# Substitutions in a minibinder against a bacterial RNA 2-O ribose methyltransferase substrate binding domain-containing protein

The target was a bacterial RNA 2-O ribose methyltransferase substrate binding domain-containing protein.

Target sequence: MKGPAAALKFWHHNQMKKQKHNVHRIFGINNALTVLASERFSIRRVELQKNGRAEKYDELLNLIKKSDTSCQRLQKQDFLRMYGDVRSQGVAVEFSGAVLAGHLPDLSRERSACLLALDQVKDPQNLGQIIRTAECAGVDGLLLPKHHSAPITDAVLQVSQGAFATMPLYEVTNLREALSRLKDAGFWVVGLENSIAAKHWHKIDYKEKIVIVIGSEGKGIREKVIESCDFKATIPMQGNTNSLNVSAAVAAILFERLRQINKE

Starting binder sequence: SNEEERIRRILSRIKEIIDPIEFIIEIIEEKIKKYIQAREDGDYKLAAKILKDIKRFIGRLKRAIAELKRTIAKL

Folding the sequences together gives this model.
């Protein structure tokens, strides 16, 4: 492993990763539609399977034309040879651009806002579902710790069904410091605990500026992050099972917030 | 009657506002105890952070009380 040939391979591998850290490939009609419509990214290539499902989708074809993007139609066998082990719906999109922002949003002028802060969410499936759910629920952005959490891989983006293109994602180095800065900007910190000891979620007023903190699947929110929470909320449960999957818990609390906001 | 239904809705709304006020007061009381303990321990940085939180919660309490007053005025 230490000879000149191994060092050269290591160098090339690292250069390829460095040059591609903002290059992504996604599949599926919804992912493609949202990425193209967002205009956030430089579209490098679109590939369509001839006579496939995506090629018959007029809205997608119009967005491809509008973007003036290289679009290649591949025979079914060629497309499946390249992408047959993914659920592509006959479309692949390669794009470049930053998915993550390196600094907090400036929401100081807003009267109402909702952010999610993810403390050690490590399962890519849960992370992608959370991004999708947050976008559907009108969340203004997600705070994602740089360390001790799942990286934003193409798999995560794929699970989000395109929501990553419209949901602002913010990378934070120190979650506790980010929460402190949000408090100075008028935010209230709500820790979602998966336990019966916390206050019921409906007793918290979600109509102000809030950041909801979501913890890891097994261990919950780290104790030092809990210290930053102004309120601790729980989802009331009546069954014998006393915990929810983290993405389900996010959906529940976000739609409780929407219920409160839409209430007169 | 419609007037009875309107009053019932207003009274129910008042109850909904009072519960968070009680909750906020409980939080403030707990933070005052922690502030006093931090001062006694000589941890003045922690005490200053807790005091900042106390002030934030007092501001929220004032807003909740203002909403309560507006809701009572509808009776």
């Amino acid at each position: 492993m230490k000879g000149p040939a191994a060092a050269l391979k290591f160098w090339h591998h690292n250069q390829m990763k460095k040059q591609k850290h903002n290059v992504h490939r996604i599949f599926g009609i919804n992912n493609a539609l949202t990425v193209l419509a967002s205009e956030r990214f430089s579209i490098r290539r679109v590939e369509l399977q001839k006579n496939g499902r995506a090629e018959k989708y007029d809205e997608l074809l119009n967005l491809i034309k509008k973007s003036d993007t290289s679009c290649q139609r591949l025979q079914k066998q060629d497309f499946l040879r390249m992408y047959g082990d993914v659920r592509s719906q006959g479309v692949a999109v390669e794009f470049s651009g930053a998915v993550l922002a390196g600094h907090l949003p400036d929401l100081s002028r807003e009267r109402s806002a909702c952010l999610l802060a993810l403390d050690q969410v490590k399962d890519p499936q849960n992370l992608g579902q959370i991004i999708r759910t947050a976008e559907c629920a009108g969340v203004d952005g997600l705070l994602l710790p740089k360390h001790h959490s799942a990286p934003i891989t193409d798999a995560v983006l794929q699970v989000s069904q395109g929501a990553f293109a419209t949901m602002p994602l913010y990378e934070v180095t120190n979650l506790r410091e980010a929460l402190s800065r949000l408090k100075d900007a008028g935010f209230w910190v709500v820790g979602l605990e998966n336990s019966i000891a916390a206050k019921h979620w409906h007793k918290i007023d979600y109509k102000e500026k809030i950041v909801i903190v979501i913890g890891s699947e097994g261990k919950g929110i780290r104790e030092k992050v809990i210290e930053s929470c102004d309120f601790k909320a729980t989802i009331p449960m009546q069954g014998n099972t006393n915990s929810l999957n983290v993405s389900a818990a996010v959906a529940a609390i976000l739609f409780e917030r929407l219920r409160q906001i839409n209430k007169e | 009657s419609n007037e009875e239904e309107r009053i019932r809705r207003i009274l129910s709304r008042i109850k909904e506002i009072i519960d968070p006020i009680e909750f906020i007061i409980e939080i403030i009381e707990e933070k005052i105890k922690k502030y006093i303990q931090a001062r006694e321990d000589g941890d003045y940085k922690l005490a200053a952070k807790i005091l900042k939180d106390i002030k934030r919660f007092i501001g929220r309490l004032k807003r909740a009380i203002a909403e309560l007053k507006r809701t009572i005025a509808k009776l």

All structures were predicted, and every binding outcome was computed from them rather than measured.

## Step 1. Binder position 56

Predicted engagement of the target by the arginine 56 to leucine variant waned sharply. On the binder's second helix, Arg56 had rested against target Lys183 and Trp188, hydrogen-bonded to the Phe187 backbone and formed a salt bridge with Asp230. Leucine's side chain can form neither polar link, which may explain why the variant could not be placed reliably. The starting design remained the incumbent.

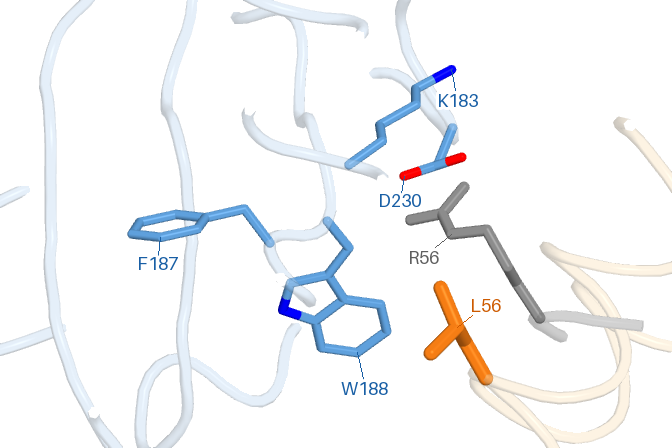
Arginine 56 (gray) to leucine (orange), with target Lys183, Phe187, Trp188 and Asp230 (blue). Each close-up shows one of several predicted models, with close polar atoms joined by dashes; the discussion ignores those that don't recur across predictions.

## Step 2. Binder position 56

The binder was changed from arginine 56 to aspartate, and the outcome was a steep decline in predicted binding. No dependable binding mode emerged. Aspartate presumably lacked arginine's reach and turned an attraction to target Asp230 into repulsion.

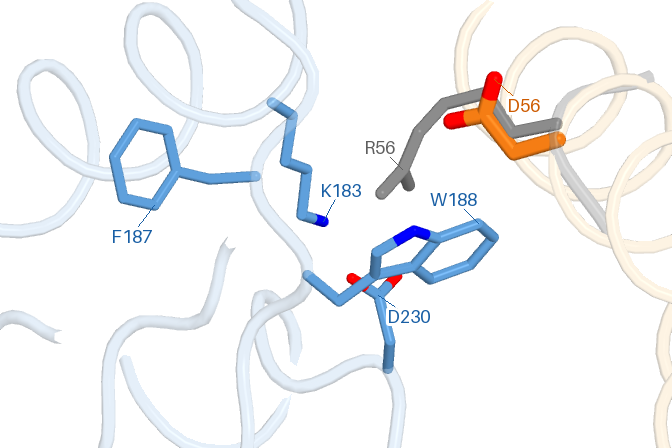
Arginine 56 to aspartate, overlaid on the earlier pose, with target Lys183, Phe187, Trp188 and Asp230.

## Step 3. Binder position 57

Versus the incumbent, phenylalanine 57 to arginine was predicted to bind worse. Phe57 had lain against target Trp188, Asp230 and Phe231. Arginine added a salt bridge and a backbone hydrogen bond to Asp230 but lost Phe231, while binder Lys52 lost its pairing with target Asp184. The new polar links apparently did not repay the aromatic packing.

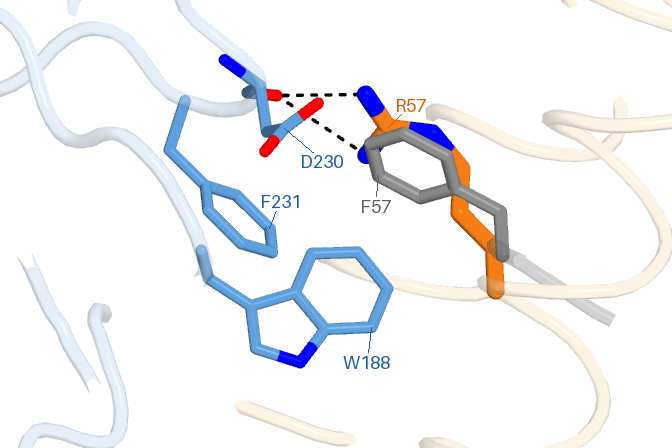
Phenylalanine 57 to arginine, with target Trp188, Asp230 and Phe231.

## Step 4. Binder position 20

Modelled engagement by the proline 20 to threonine variant persisted essentially unchanged. Pro20, on the first helix, had only grazed target Lys203, and threonine found no lasting partner. Binder Arg60 lost its hydrogen bond to the target Asp205 backbone without evident cost. The substitution was not kept.

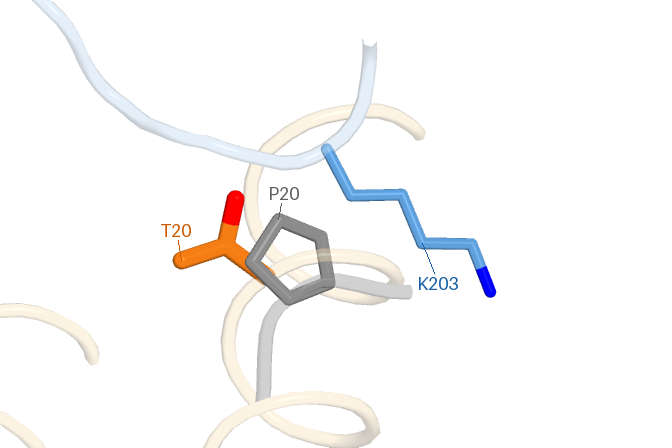
Proline 20 to threonine, with target Lys203.

## Step 5. Binder position 23

Changing phenylalanine 23 to glutamine brought an improvement in predicted binding. Glutamine preserved the first helix's contacts with target Lys199 and Phe231 but released Ile204, and binder Arg60 gained a salt bridge with target Asp205. A less bulky, neutral side chain may have let the binder settle more favorably. This variant became the incumbent.

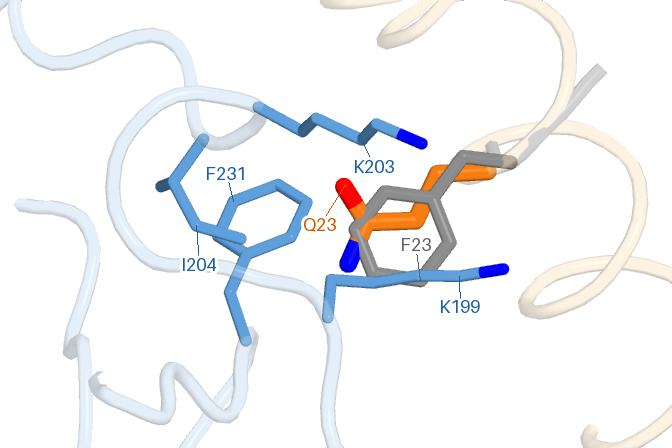
Phenylalanine 23 to glutamine, with target Lys199, Lys203, Ile204 and Phe231.

## Step 6. Binder positions 24 and 57

Against the new incumbent, isoleucine 24 to valine with phenylalanine 57 to methionine was predicted to bind worse. Val24 still met target Phe231, and Met57 retained Trp188, Asp230 and Phe231, but binder Pro20 and Arg60 lost their links to target Asp205. The hydrophobic fit may have loosened, although neither substitution could be blamed individually.

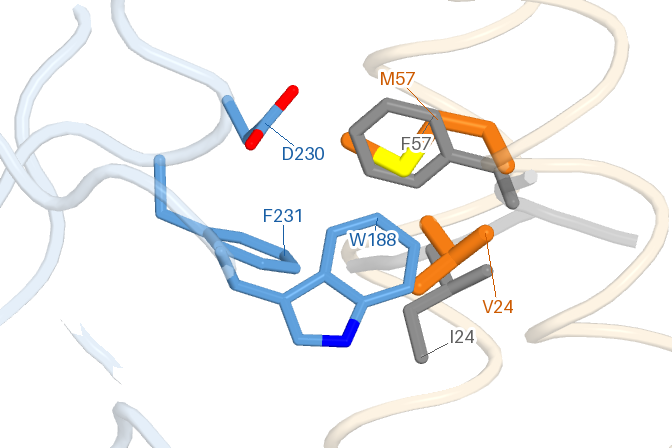
Isoleucine 24 to valine and phenylalanine 57 to methionine, with target Trp188, Asp230 and Phe231.

## Step 7. Binder positions 13 and 60

With arginine 13 to aspartate and arginine 60 to histidine together, computed engagement waned. Asp13 formed a salt bridge with target Lys263, which Arg13 had scarcely reached. His60 stayed against target Trp188 and hydrogen-bonded to Glu208, but lost Phe231 and the salt bridges to Asp205 and Glu208. Those losses plausibly outweighed the gain, though this step alone could not separate them.

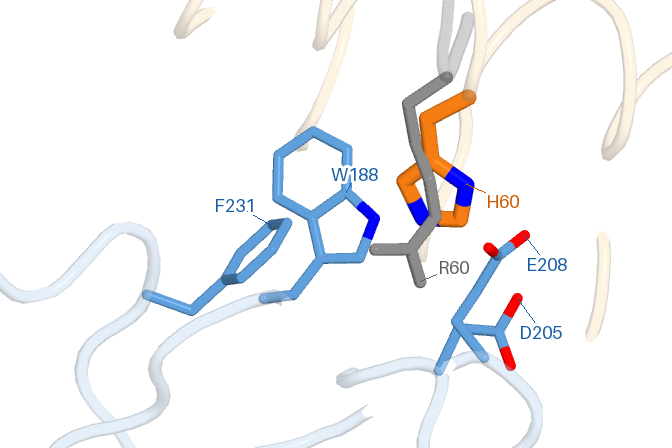
Arginine 60 to histidine, with target Trp188, Asp205, Glu208 and Phe231.

## Step 8. Binder position 59

The substitution of glycine 59 to arginine produced a decline in predicted binding. Neither residue contacted the target consistently, so direct contacts did not explain the result. The effect may have been indirect, since neighboring binder Arg60 lost its salt bridge to target Asp205 and its packing against Glu208.

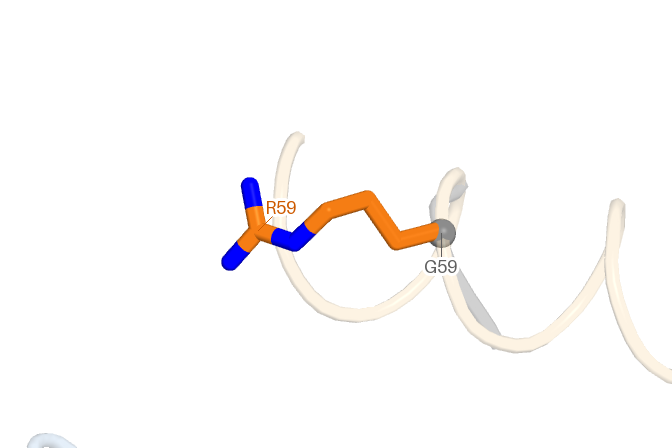
Glycine 59 to arginine, with no target residue near enough to be drawn.

## Step 9. Binder position 60

Relative to the incumbent, arginine 60 to glutamine was predicted to bind far worse. Arg60 had lain against target Trp188 and Phe231 while pairing with Asp205 and Glu208. The variant had no well-defined position on the target, suggesting that this aromatic and acidic site needed a long, positively charged side chain.

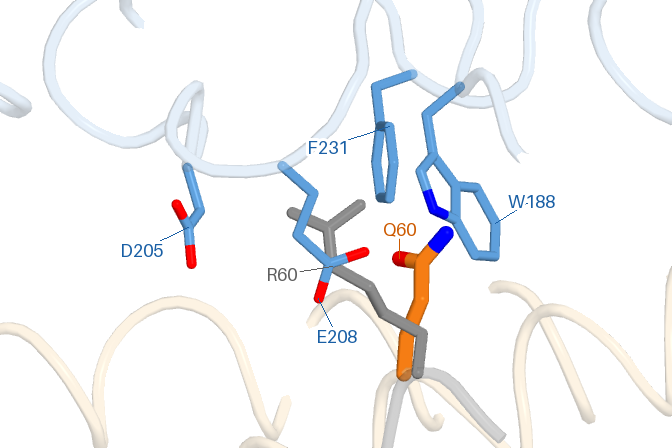
Arginine 60 to glutamine, overlaid on the earlier pose, with target Trp188, Asp205, Glu208 and Phe231.

## Step 10. Binder position 23

Predicted engagement by the glutamine 23 to glutamate variant waned. Glutamate gained a salt bridge with target Lys199 but gave up glutamine's contact with Phe231. Because the two side chains are nearly identical in shape, charge beside that aromatic ring was the likely liability.

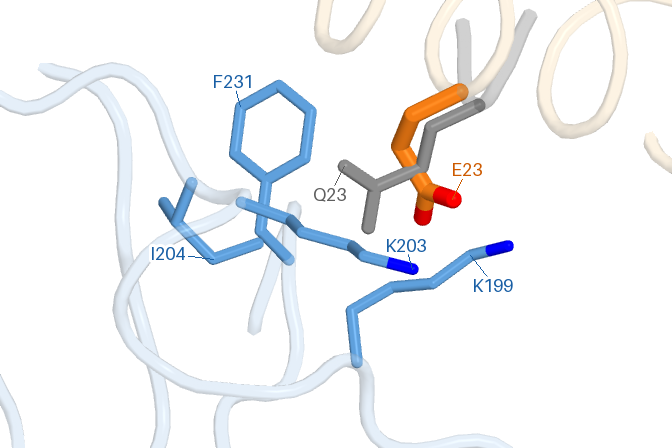
Glutamine 23 to glutamate, with target Lys199, Lys203, Ile204 and Phe231.

## Step 11. Binder positions 57 and 67

Two changes were made, phenylalanine 57 to histidine and glutamate 67 to tyrosine, and predicted binding declined steeply. No reliable complex was obtained. Glu67 had sat near the similarly charged target Asp205, whereas Phe57 had covered target Trp188 and Phe231. A smaller, polar ring may have suited that aromatic pair poorly, but neither substitution was tested alone.

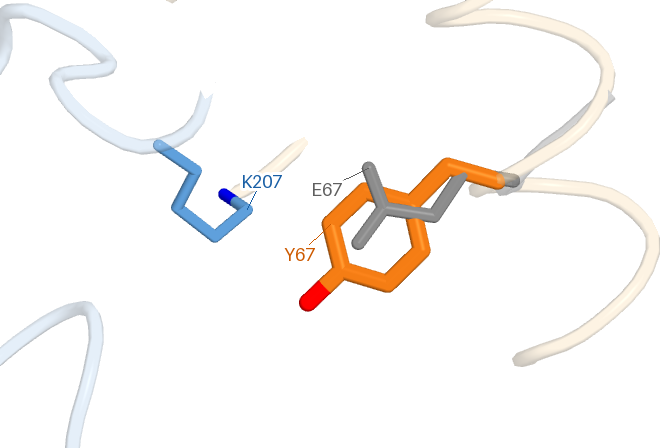
Glutamate 67 to tyrosine, overlaid on the earlier pose, with target Lys207.

## Step 12. Binder position 56

Versus the incumbent, arginine 56 to lysine was predicted to bind far worse. The charge was preserved, yet the binder's placement became uncertain. Together with the leucine and aspartate results, this suggested that arginine's flat guanidinium group was needed to engage target Trp188, Asp230 and the Phe187 backbone at once.

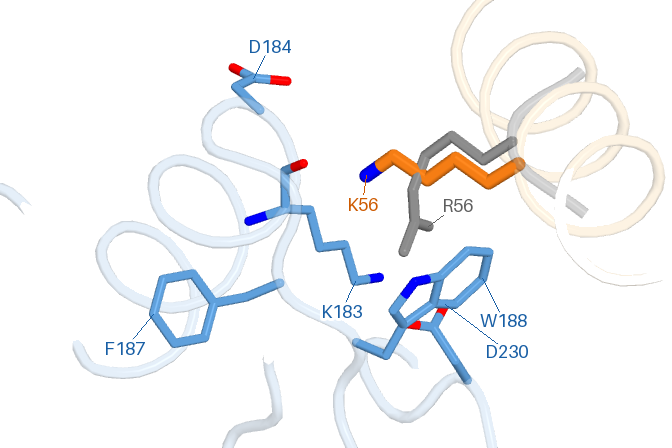
Arginine 56 to lysine, overlaid on the earlier pose, with target Lys183, Phe187, Trp188 and Asp230.

## Step 13. Binder position 23

Modelled engagement by the glutamine 23 to lysine variant fell sharply. Gln23 had touched target Lys199 and Phe231, whereas the variant yielded no trustworthy arrangement. Repulsion from Lys199 was a plausible cause, and both signs of charge had now fared worse here than neutral glutamine.

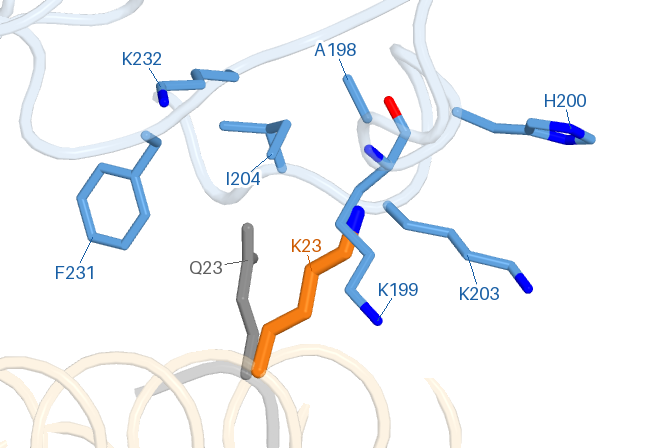
Glutamine 23 to lysine, overlaid on the earlier pose, with target Lys199, Lys203, Phe231 and Lys232.

## Step 14. Binder position 13

Changing arginine 13 to aspartate alone gave an improvement in predicted binding. A glancing contact with the like-charged target Lys263 became a salt bridge, and binder Glu67 paired with target Lys207. Better charge complementarity probably accounted for the gain, which also implicated His60 in the decline at step 7. The incumbent now carried Asp13 and Gln23.

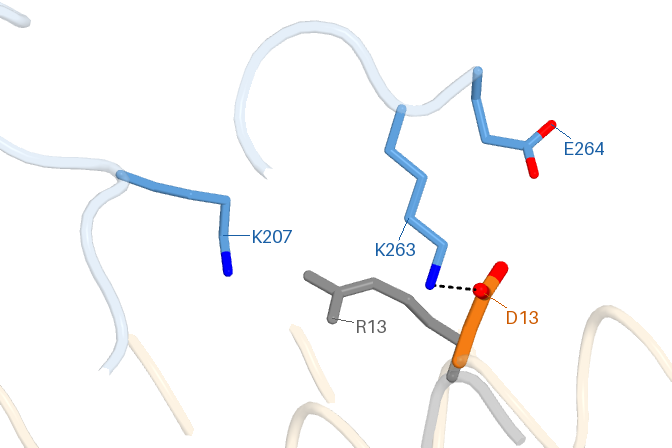
Arginine 13 to aspartate, with target Lys207, Lys263 and Glu264.

## Step 15. Binder position 52

Compared with this incumbent, lysine 52 to tyrosine was predicted to bind about equally well. A hydrogen bond to target Asp184 replaced the salt bridge to the same residue, apparently an even exchange. Lys52 was retained.

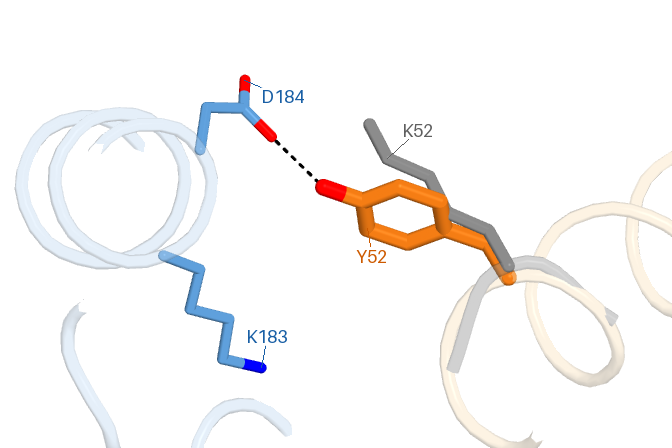
Lysine 52 to tyrosine, with target Lys183 and Asp184.

## Step 16. Binder positions 20 and 23

With proline 20 to histidine and glutamine 23 to valine, predicted engagement intensified. Pro20 had contacted only target Asp205, whereas His20 lay along Lys203, Ile204 and Asp205 and hydrogen-bonded to the His202 backbone. Val23, small and neutral, kept target Lys199 and Phe231 and added Lys203. Either substitution could have contributed, and both passed into the incumbent.

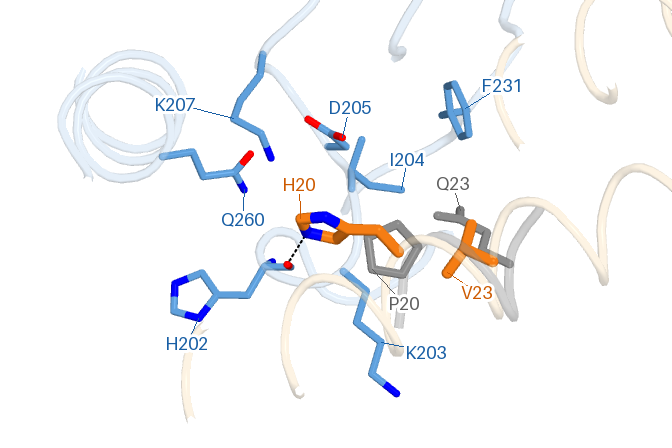
Proline 20 to histidine and glutamine 23 to valine, with target His202, Lys203, Ile204, Asp205 and Phe231.

## Step 17. Binder position 20

The change of histidine 20 to alanine led to a large decline in predicted binding. The variant could not be positioned with confidence, probably because a methyl group could neither span target Lys203 to Asp205 nor hydrogen-bond to His202. Histidine thus appeared important alongside binder Val23, although earlier designs had managed with proline or threonine.

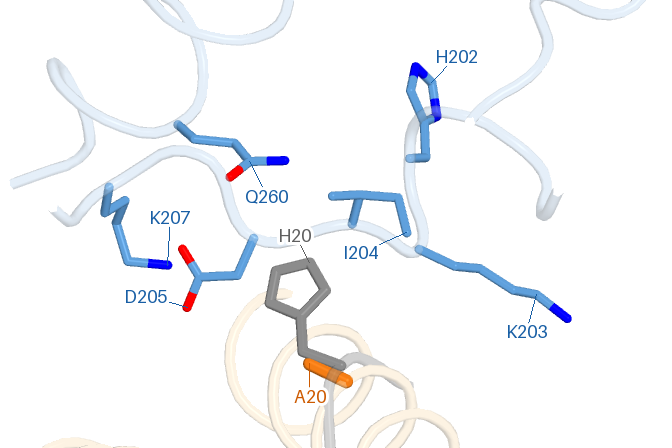
Histidine 20 to alanine, overlaid on the earlier pose, with target His202, Lys203, Ile204 and Asp205.

## Step 18. Binder position 63

Versus the incumbent, arginine 63 to lysine was predicted to bind far worse. Arg63 had formed a salt bridge with target Glu208, and the variant gave no dependable complex. Lysine's shorter reach may have mattered, but that contact did not fully explain so large a loss.

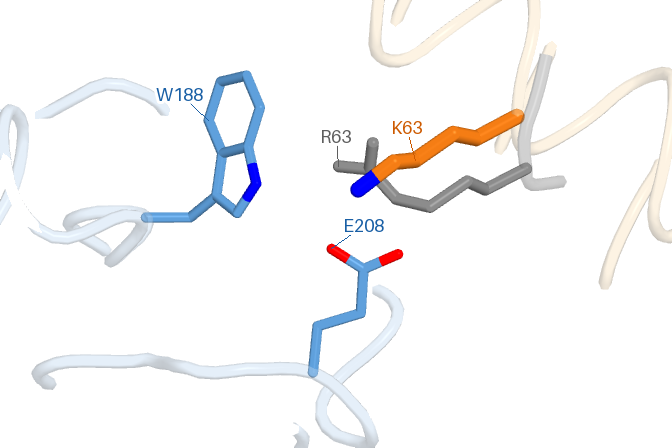
Arginine 63 to lysine, with target Trp188 and Glu208.

## The best design and the target's preferences

The best design was the incumbent from step 16, combining arginine 13 to aspartate, proline 20 to histidine and phenylalanine 23 to valine. It was predicted to bind far better than the start, with a confidently modelled interface.

Final binder sequence: SNEEERIRRILSDIKEIIDHIEVIIEIIEEKIKKYIQAREDGDYKLAAKILKDIKRFIGRLKRAIAELKRTIAKL

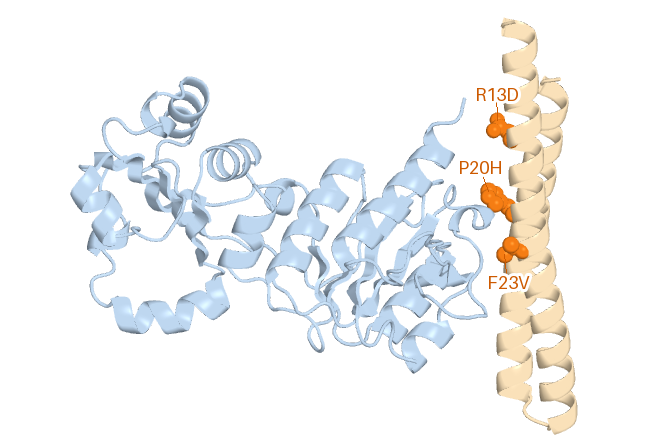
The final complex, with the target pale blue, the binder pale orange and side chains differing from the start as orange spheres.

On the binder's second helix, the predictions favored phenylalanine at 57 against target Trp188 and Phe231, flanked by arginines at 56, 60 and 63. Arg56 paired with target Asp230, Arg60 with Asp205 and Glu208, and Arg63 with Glu208. Position 52 accepted either lysine or tyrosine.

On the first helix, they favored aspartate at 13 opposite target Lys263, histidine at 20 along target His202 to Asp205, and a modestly sized, uncharged residue at 23. Binder Ile24 and Ile27 also covered target Phe231, while binder Glu16 and Glu26 paired with basic target residues, although none of these was varied alone.

The predictions disfavored replacing any of the three arginines, even with lysine at 56 or 63, as well as giving up Phe57, placing a charge at 23 or introducing arginine at 59. At both 23 and 57, a salt bridge gained at the expense of contact with target Phe231 came with weaker predicted binding.